# Mutating a minibinder against a YbaB/EbfC family protein

The target was the YbaB/EbfC family nucleoid-associated protein from *Mycobacteroides abscessus*.

Target sequence: MNGDLTALVSMVSGACRAMEAWNEQRAAGRAVSPGGEVTVAVDRRGELVSLQLRPSTTRQVPYEVLESLINATIAEATLRAFSAPLAQVS

Starting binder sequence: SNPYLVRQISPEELEEVLEIIEEDSDDEELIEEIEEIVEIFPDIEIILIAQREADPDYSDVFVFIIFDDGESFLARFRVRPERAEEIFRN

The two are predicted to dock like this:
């Protein structure tokens, strides 16, 4: 039982890392909250491709403040993605 | 302004959200993966859902599961706007 659970946990953790890496390749706009609590990336269409929290953020920041930070960081990343110079990618 | 509505939810609320998503989504493997993560990992720090309101014909619903060790899992579901409205009601 313990070995089966450990193997499952390792497999899920590996899938999460692979998903994050693939999503980061699509990023067109990125932003970090002023205190470093929240990191967001979006693609060329403004679709969320990653959202990361600095460890311990949920213990250090009230949920209402955290939700505001996330929303502001998403908006900033989206603005950067749409404000970037035209990329001529062939 | 922010193109996303973001909410923090509990694991119990996530189960309800997944049931609603399942009515429109054909990505049963991804739903099962999220359900397994919630059942297996005791170290979930926060669960977030986000809605992108970009299209009158569909809404994208994102699920972020963020763990105590800094790993995260991202899933995206495309649903009819009625389902997204139901999920983000209240």
């Amino acid at each position: 039982m313990n070995g089966d659970l450990t193997a499952l946990v390792s497999m899920v953790s590996g899938a999460c890392r692979a998903m994050e890496a693939w999503n980061e390749q699509r990023a067109a706009g990125r932003a970090v909250s002023p205190g470093g609590e929240v990191t967001v990336a979006v693609d060329r269409r403004g679709e969320l491709v990653s959202l990361q929290l600095r460890p311990s953020t949920t213990r250090q920041v009230p949920y209402e403040v955290l939700e505001s930070l996330i929303n502001a960081t998403i908006a900033e990343a989206t603005l950067r993605a749409f404000s970037a110079p035209l990329a001529q990618v062939s | 302004s922010n193109p996303y509505l973001v909410r923090q939810i509990s694991p119990e609320e996530l189960e309800e959200v997944l049931e609603i998503i399942e009515e429109d989504s054909d990505d049963e493997e991804l739903i099962e993966e999220i359900e397994e993560i919630v059942e297996i990992f005791p170290d979930i720090e926060i669960i977030l859902i986000a809605q992108r309101e970009a299209d009158p014909d569909y809404s994208d619903v994102f699920v972020f599961i963020i763990f105590d060790d800094g790993e995260s899992f991202l899933a995206r579901f495309r649903v009819r706007p009625e389902r997204a409205e139901e999920i983000f009601r209240n």

All structures and binding effects below were computed by a prediction model, so they are plausible estimates rather than measurements.

## I40E and E45K

In the starting binder, the first baseline, I40 in helix 2 rested against target L5 and L8, while E45 in strand 2 hydrogen-bonded to target T58. Together, I40E and E45K sharply reduced predicted binding and were discarded. The mutant could not be placed reliably on the target. A charge facing leucines was probably costly, but the charge reversal at position 45 may also have contributed.

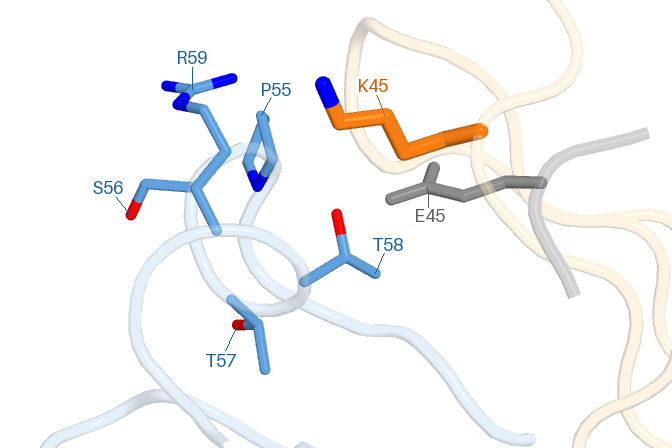
E45K, with the old side chain gray, the new one orange and target residues P55 to R59 blue. These views use one predicted model apiece and draw its polar contacts as dashes; only those that persist from model to model count as bonds in the text.

## L74V

L74V shortened a strand 4 side chain that lay against target V49. Predicted binding was essentially unchanged, and the baseline kept leucine. The valine only grazed target M19, suggesting that a smaller hydrophobic residue was tolerable here.

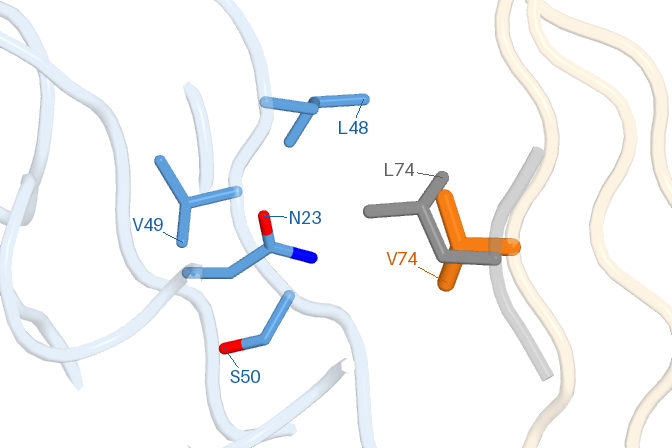
L74V beside target N23, L48, V49 and S50.

## Y4W and A54G

The binder's loop residue Y4 touched target E47, L48 and I74 and hydrogen-bonded to the backbone of target G46 and L48. A54, in another loop, had no stable target contact. Y4W with A54G left predicted binding about the same, and neither was kept. W4 still touched target L48 and I74, and its backbone bonded to target N71, perhaps offsetting the lost tyrosine bonds. G54 remained unengaged.

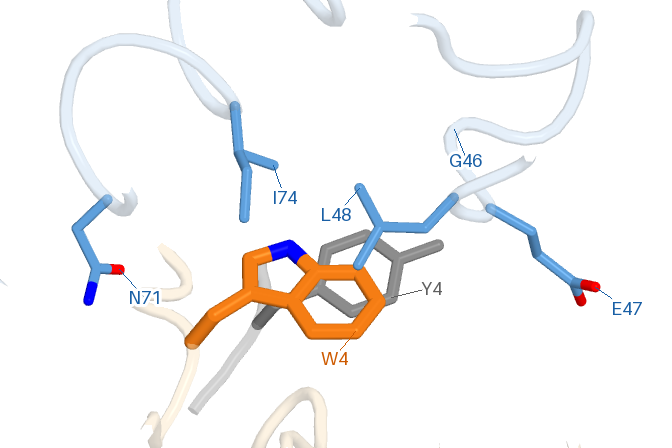
Y4W among target G46, E47, L48, N71 and I74.

## Y4F and F62Y

Y4F removed the hydroxyl from that same tyrosine, while F62Y added one to a strand 3 ring lying against target E47 and L48. Predicted binding improved, making this mutant the baseline. F4 retained contact with target L48 and I74, and Y62 now bonded to the backbone of target L48. The new hydroxyl may have taken over the old one's role, although neither mutation was tested alone.

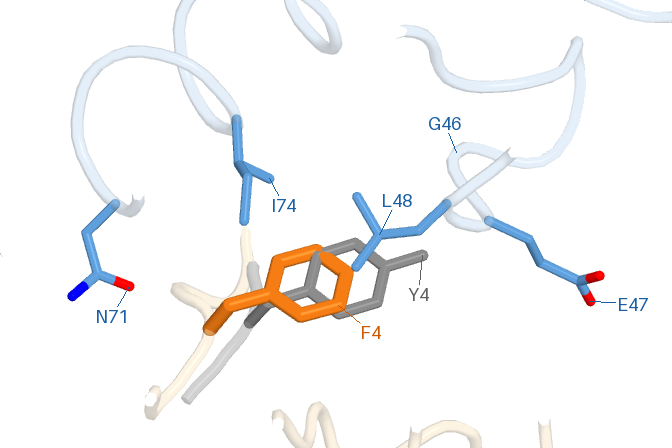
Y4F with target G46, E47, L48, N71 and I74.

## F4W

F4W enlarged the ring facing target L48 and I74. This made little difference to predicted binding, so F4 stayed. Tryptophan touched the same residues and made a backbone hydrogen bond to target N71, suggesting that the site accepted extra bulk without rewarding it.

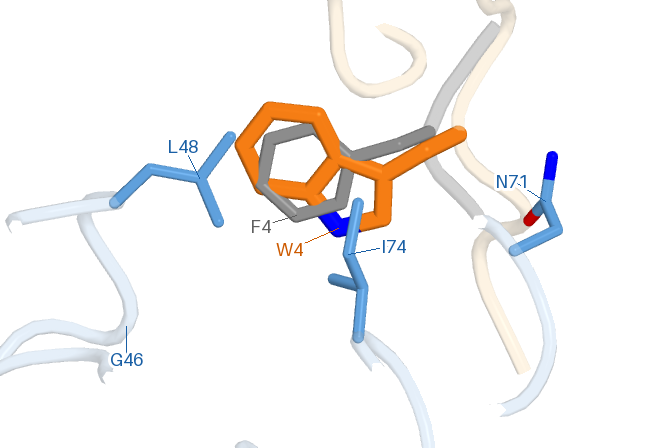
F4W near target G46, L48, N71 and I74.

## V6S, F64I and L74K

This mutant combined V6S in strand 1, F64I in strand 3 and L74K in strand 4. V6 had touched target I70, F64 target L48 and L51, and L74 target L48 and V49. The combination was predicted to impair binding severely and was dropped. No dependable binding arrangement emerged. Losing hydrophobic surface across the sheet was a likely cause, though no single mutation could be blamed.

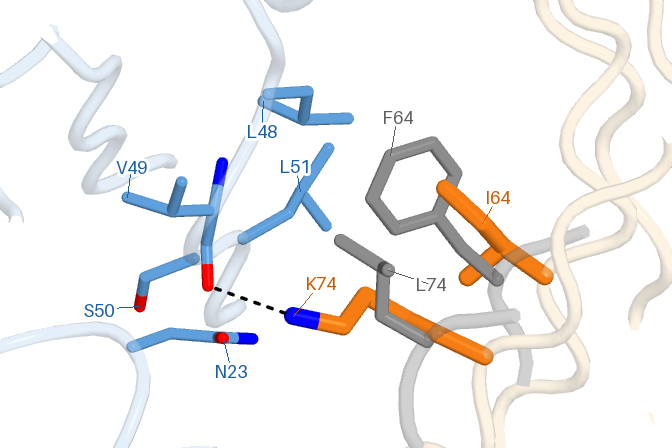
L74K and F64I with target N23 and L48 to L51.

## E33L

E33L replaced a helix 2 glutamate that had no lasting contact with the target. Predicted binding improved, and L33 entered the baseline. The leucine settled against V12 and A15 on a target helix. These small nonpolar residues offered a carboxylate no partner, so leucine probably suited them better and extended the hydrophobic interface.

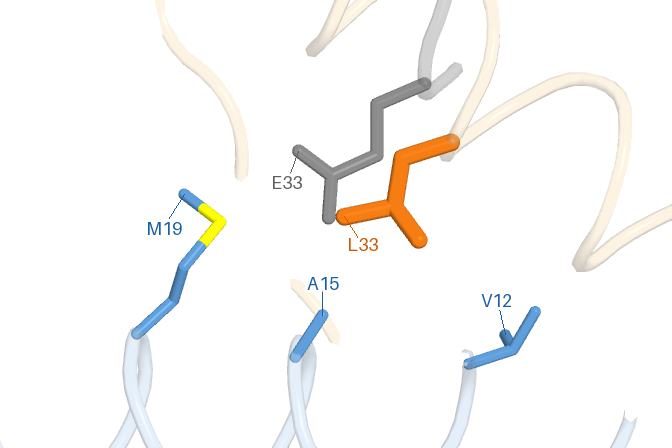
E33L facing target V12, A15 and M19.

## P3D and I40D

P3D changed a loop proline that brushed target N71, and I40D changed the isoleucine then contacting target L8, V9 and V12. Predicted binding was reduced, and the baseline stood. D3 still brushed target N71, but D40 reached only target L8, and binder L33 and I37 lost contacts along the same helix. This pattern pointed to the charge at position 40, without excluding an effect of P3D.

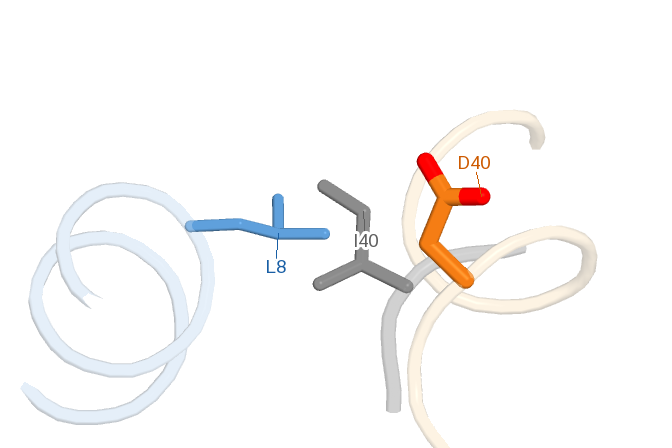
I40D near target L8, with the old binder superimposed on the new pose.

## F4Y, I49L and D60S

F4Y restored tyrosine beside target L48, N71 and I74. I49L altered a strand 2 residue with no consistent target contact, and D60S removed a strand 3 negative charge close to target E47. Predicted binding improved greatly, and all three were carried forward.

Binder S60 hydrogen-bonded to target E47, binder L49 reached target L51, and Y4 stayed against target N71 and I74. Relief of charge repulsion and added hydrophobic packing were both plausible causes, but their shares could not be separated.

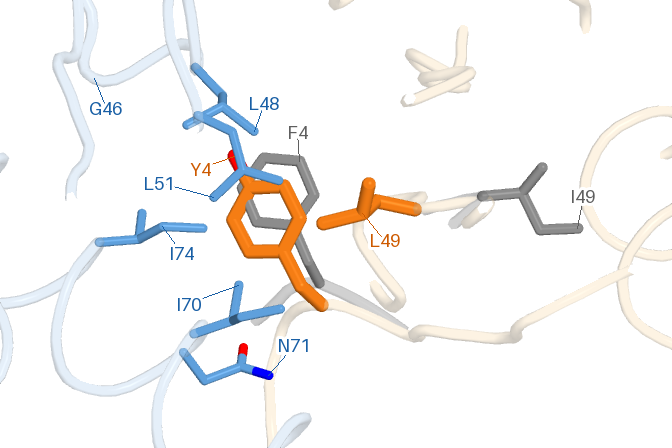
F4Y and I49L with target L48, L51, I70, N71 and I74.

## Y4S, R7Q and F41L

Y4S removed the ring on target I74, R7Q changed a strand 1 residue whose backbone bonded to target Y63, and F41L replaced a loop ring on target V9 and V12. Predicted binding fell steeply, so none was retained. The binder shifted, with S4 bonding to target E67, Q7 scarcely reaching target Y63 and L41 making no stable contact. Losing both aromatic anchors may have let it slide.

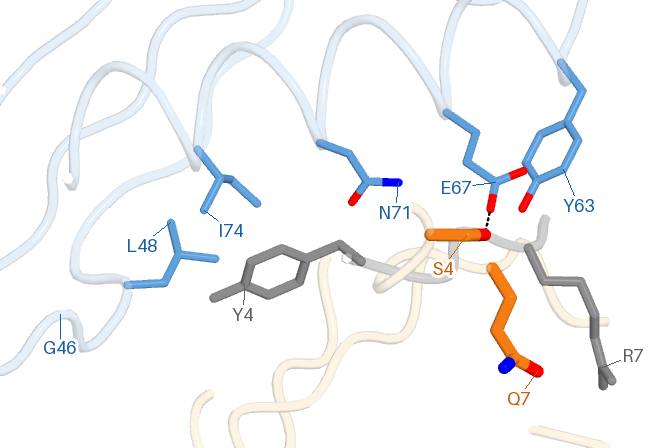
Y4S and R7Q with target L48, Y63, E67, N71 and I74.

## P3S, Q8D and F64S

Binder P3 rested on target N71, Q8 in strand 1 lightly touched target T58 and Y63, and F64 covered target L51 and L53. The P3S, Q8D and F64S mutant was predicted to impair binding and was set aside. S3 only skimmed target N71, and D8 touched target T58. S64 bonded to the backbone of target L51 but no longer reached L53. A small polar residue probably covered these leucines poorly, although its effect was not isolated.

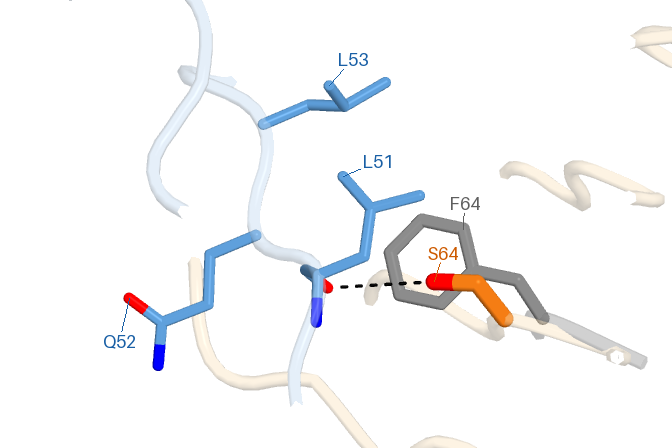
F64S opposite target L51, Q52 and L53.

## R76E

R76E reversed the charge of a strand 4 residue that formed a salt bridge with target E47. Predicted binding was greatly reduced, and arginine stayed. E76 placed a negative charge beside that same glutamate, most likely turning attraction into repulsion.

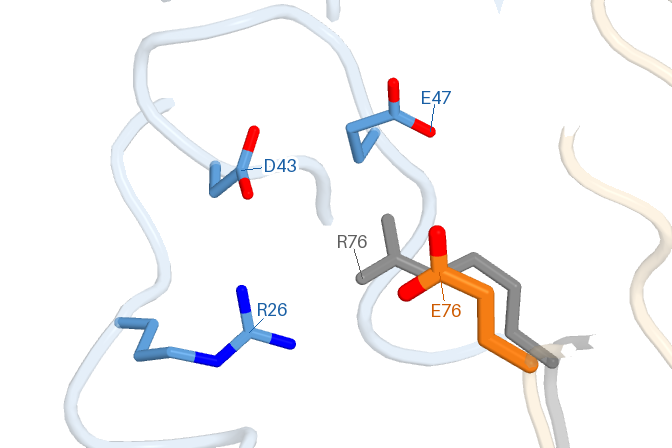
R76E near target R26, D43 and E47.

## V6N

V6N replaced a valine that leaned on target E67 and used its backbone to bond to target Y63 and E67. A large reduction in predicted binding followed, and the baseline kept V6. Asparagine hydrogen-bonded to target Y63 and the backbone of E67, while distant contacts with target V9, C16 and E20 disappeared. The new bonds may not have repaid the cost of taking an amide out of water, and asparagine generally suits strands less well than valine.

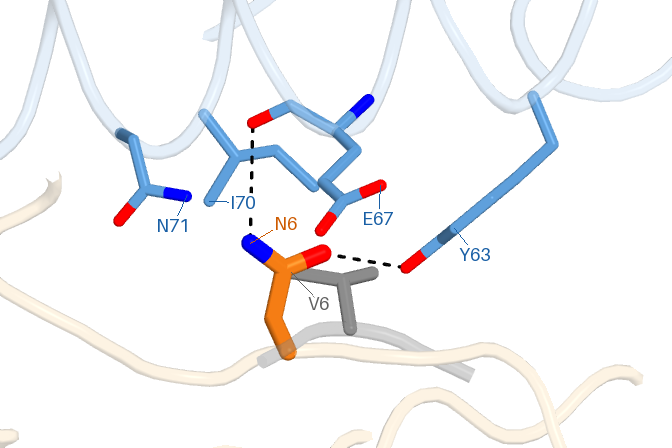
V6N alongside target Y63, E67, I70 and N71.

## F73R and L74K

F73R and L74K put positive charges into strand 4. F73 had contacted target C16 and M19, while L74 had touched target L48, V49 and S50 and bonded through its backbone to target E20. The pair was predicted to impair binding strongly and was rejected. R73 formed a salt bridge with target E20, and K74 bonded to the backbone of target L48, but these polar links apparently could not replace the hydrophobic packing.

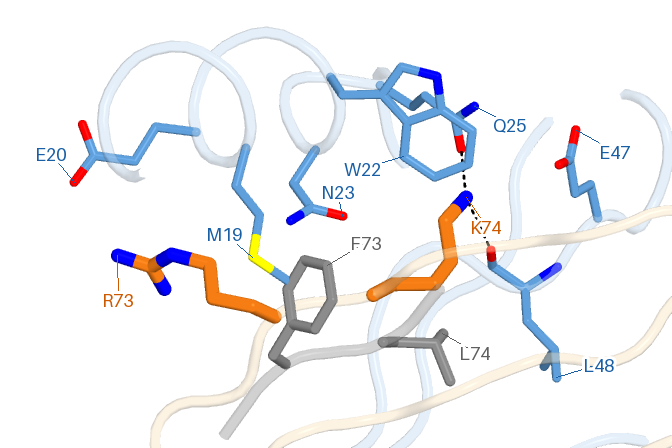
F73R and L74K with target M19, E20, N23, E47 and L48.

## E36D

E36D shortened a helix 2 side chain resting on target V12. With predicted binding roughly unchanged, the baseline retained E36. Aspartate hardly reached the valine, suggesting that this contact contributed little.

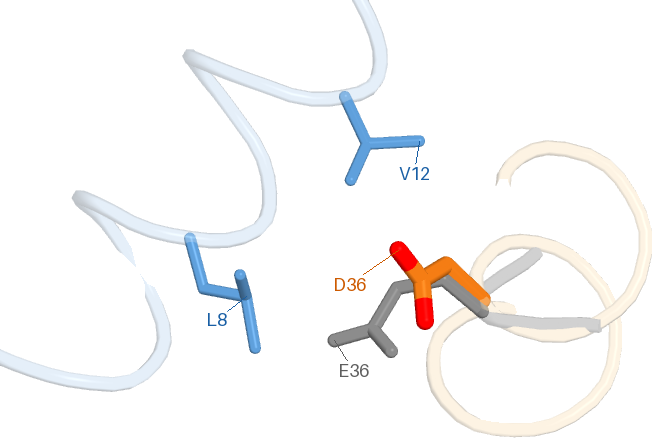
E36D next to target L8 and V12.

## S72K

S72K lengthened a strand 4 residue that made only glancing contact with target E20, L51 and Q52. The mutation was predicted to improve binding and was kept. K72 formed a salt bridge with target E20, hydrogen-bonded to target S50 and lay along target L51 and Q52. Unlike R73, it reached the glutamate without sacrificing a hydrophobic residue, which probably explained the benefit.

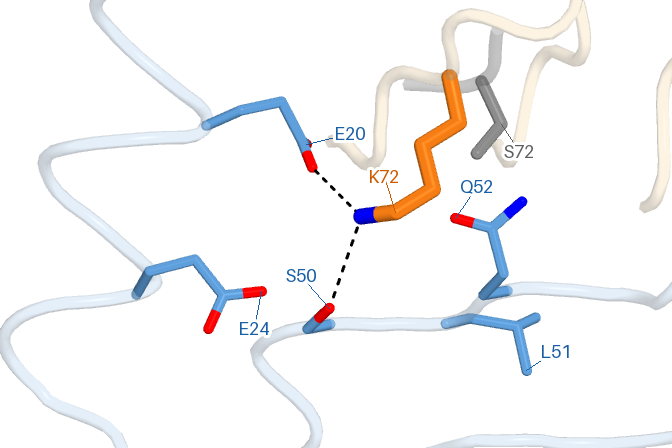
S72K among target E20, E24, S50, L51 and Q52.

## The final design

The S72K mutant was the best overall, with predicted binding greatly improved over the start. It carried E33L, I49L, D60S, F62Y and S72K, with position 4 back at tyrosine.

Final binder sequence: SNPYLVRQISPEELEEVLEIIEEDSDDEELIELIEEIVEIFPDIEIILLAQREADPDYSSVYVFIIFDDGEKFLARFRVRPERAEEIFRN

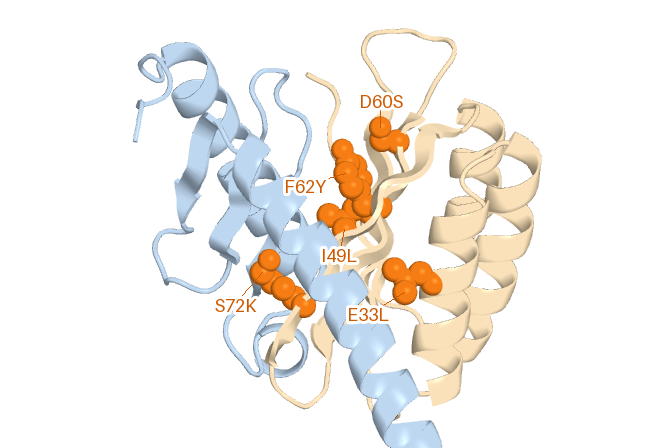
The final complex, with the target pale blue, the binder pale orange and side chains that differ from the start as orange spheres.

## What this target wanted from a binder

The predictions favored hydrophobic coverage of the target helix spanning L8 to M19, supplied by binder L30, L33, I37, I40, F41 and F73. Binder L49, Y62, F64 and L74 similarly covered target L48 to L53. Against target E67 to I74, the preference was for valine at binder position 6 and an aromatic ring at position 4, where tyrosine, phenylalanine and tryptophan were all accommodated.

Around these patches, the predictions favored complementary charge: binder K72 beside target E20, and binder R76 beside target E47, with a neutral serine at position 60. They argued against an acid at binder position 76 or asparagine at 6. Mutants with polar or charged replacements at binder positions 40, 64, 73 and 74 also fared poorly, although each carried several mutations. New hydrogen bonds and salt bridges did not rescue predicted binding when they came at the expense of hydrophobic packing.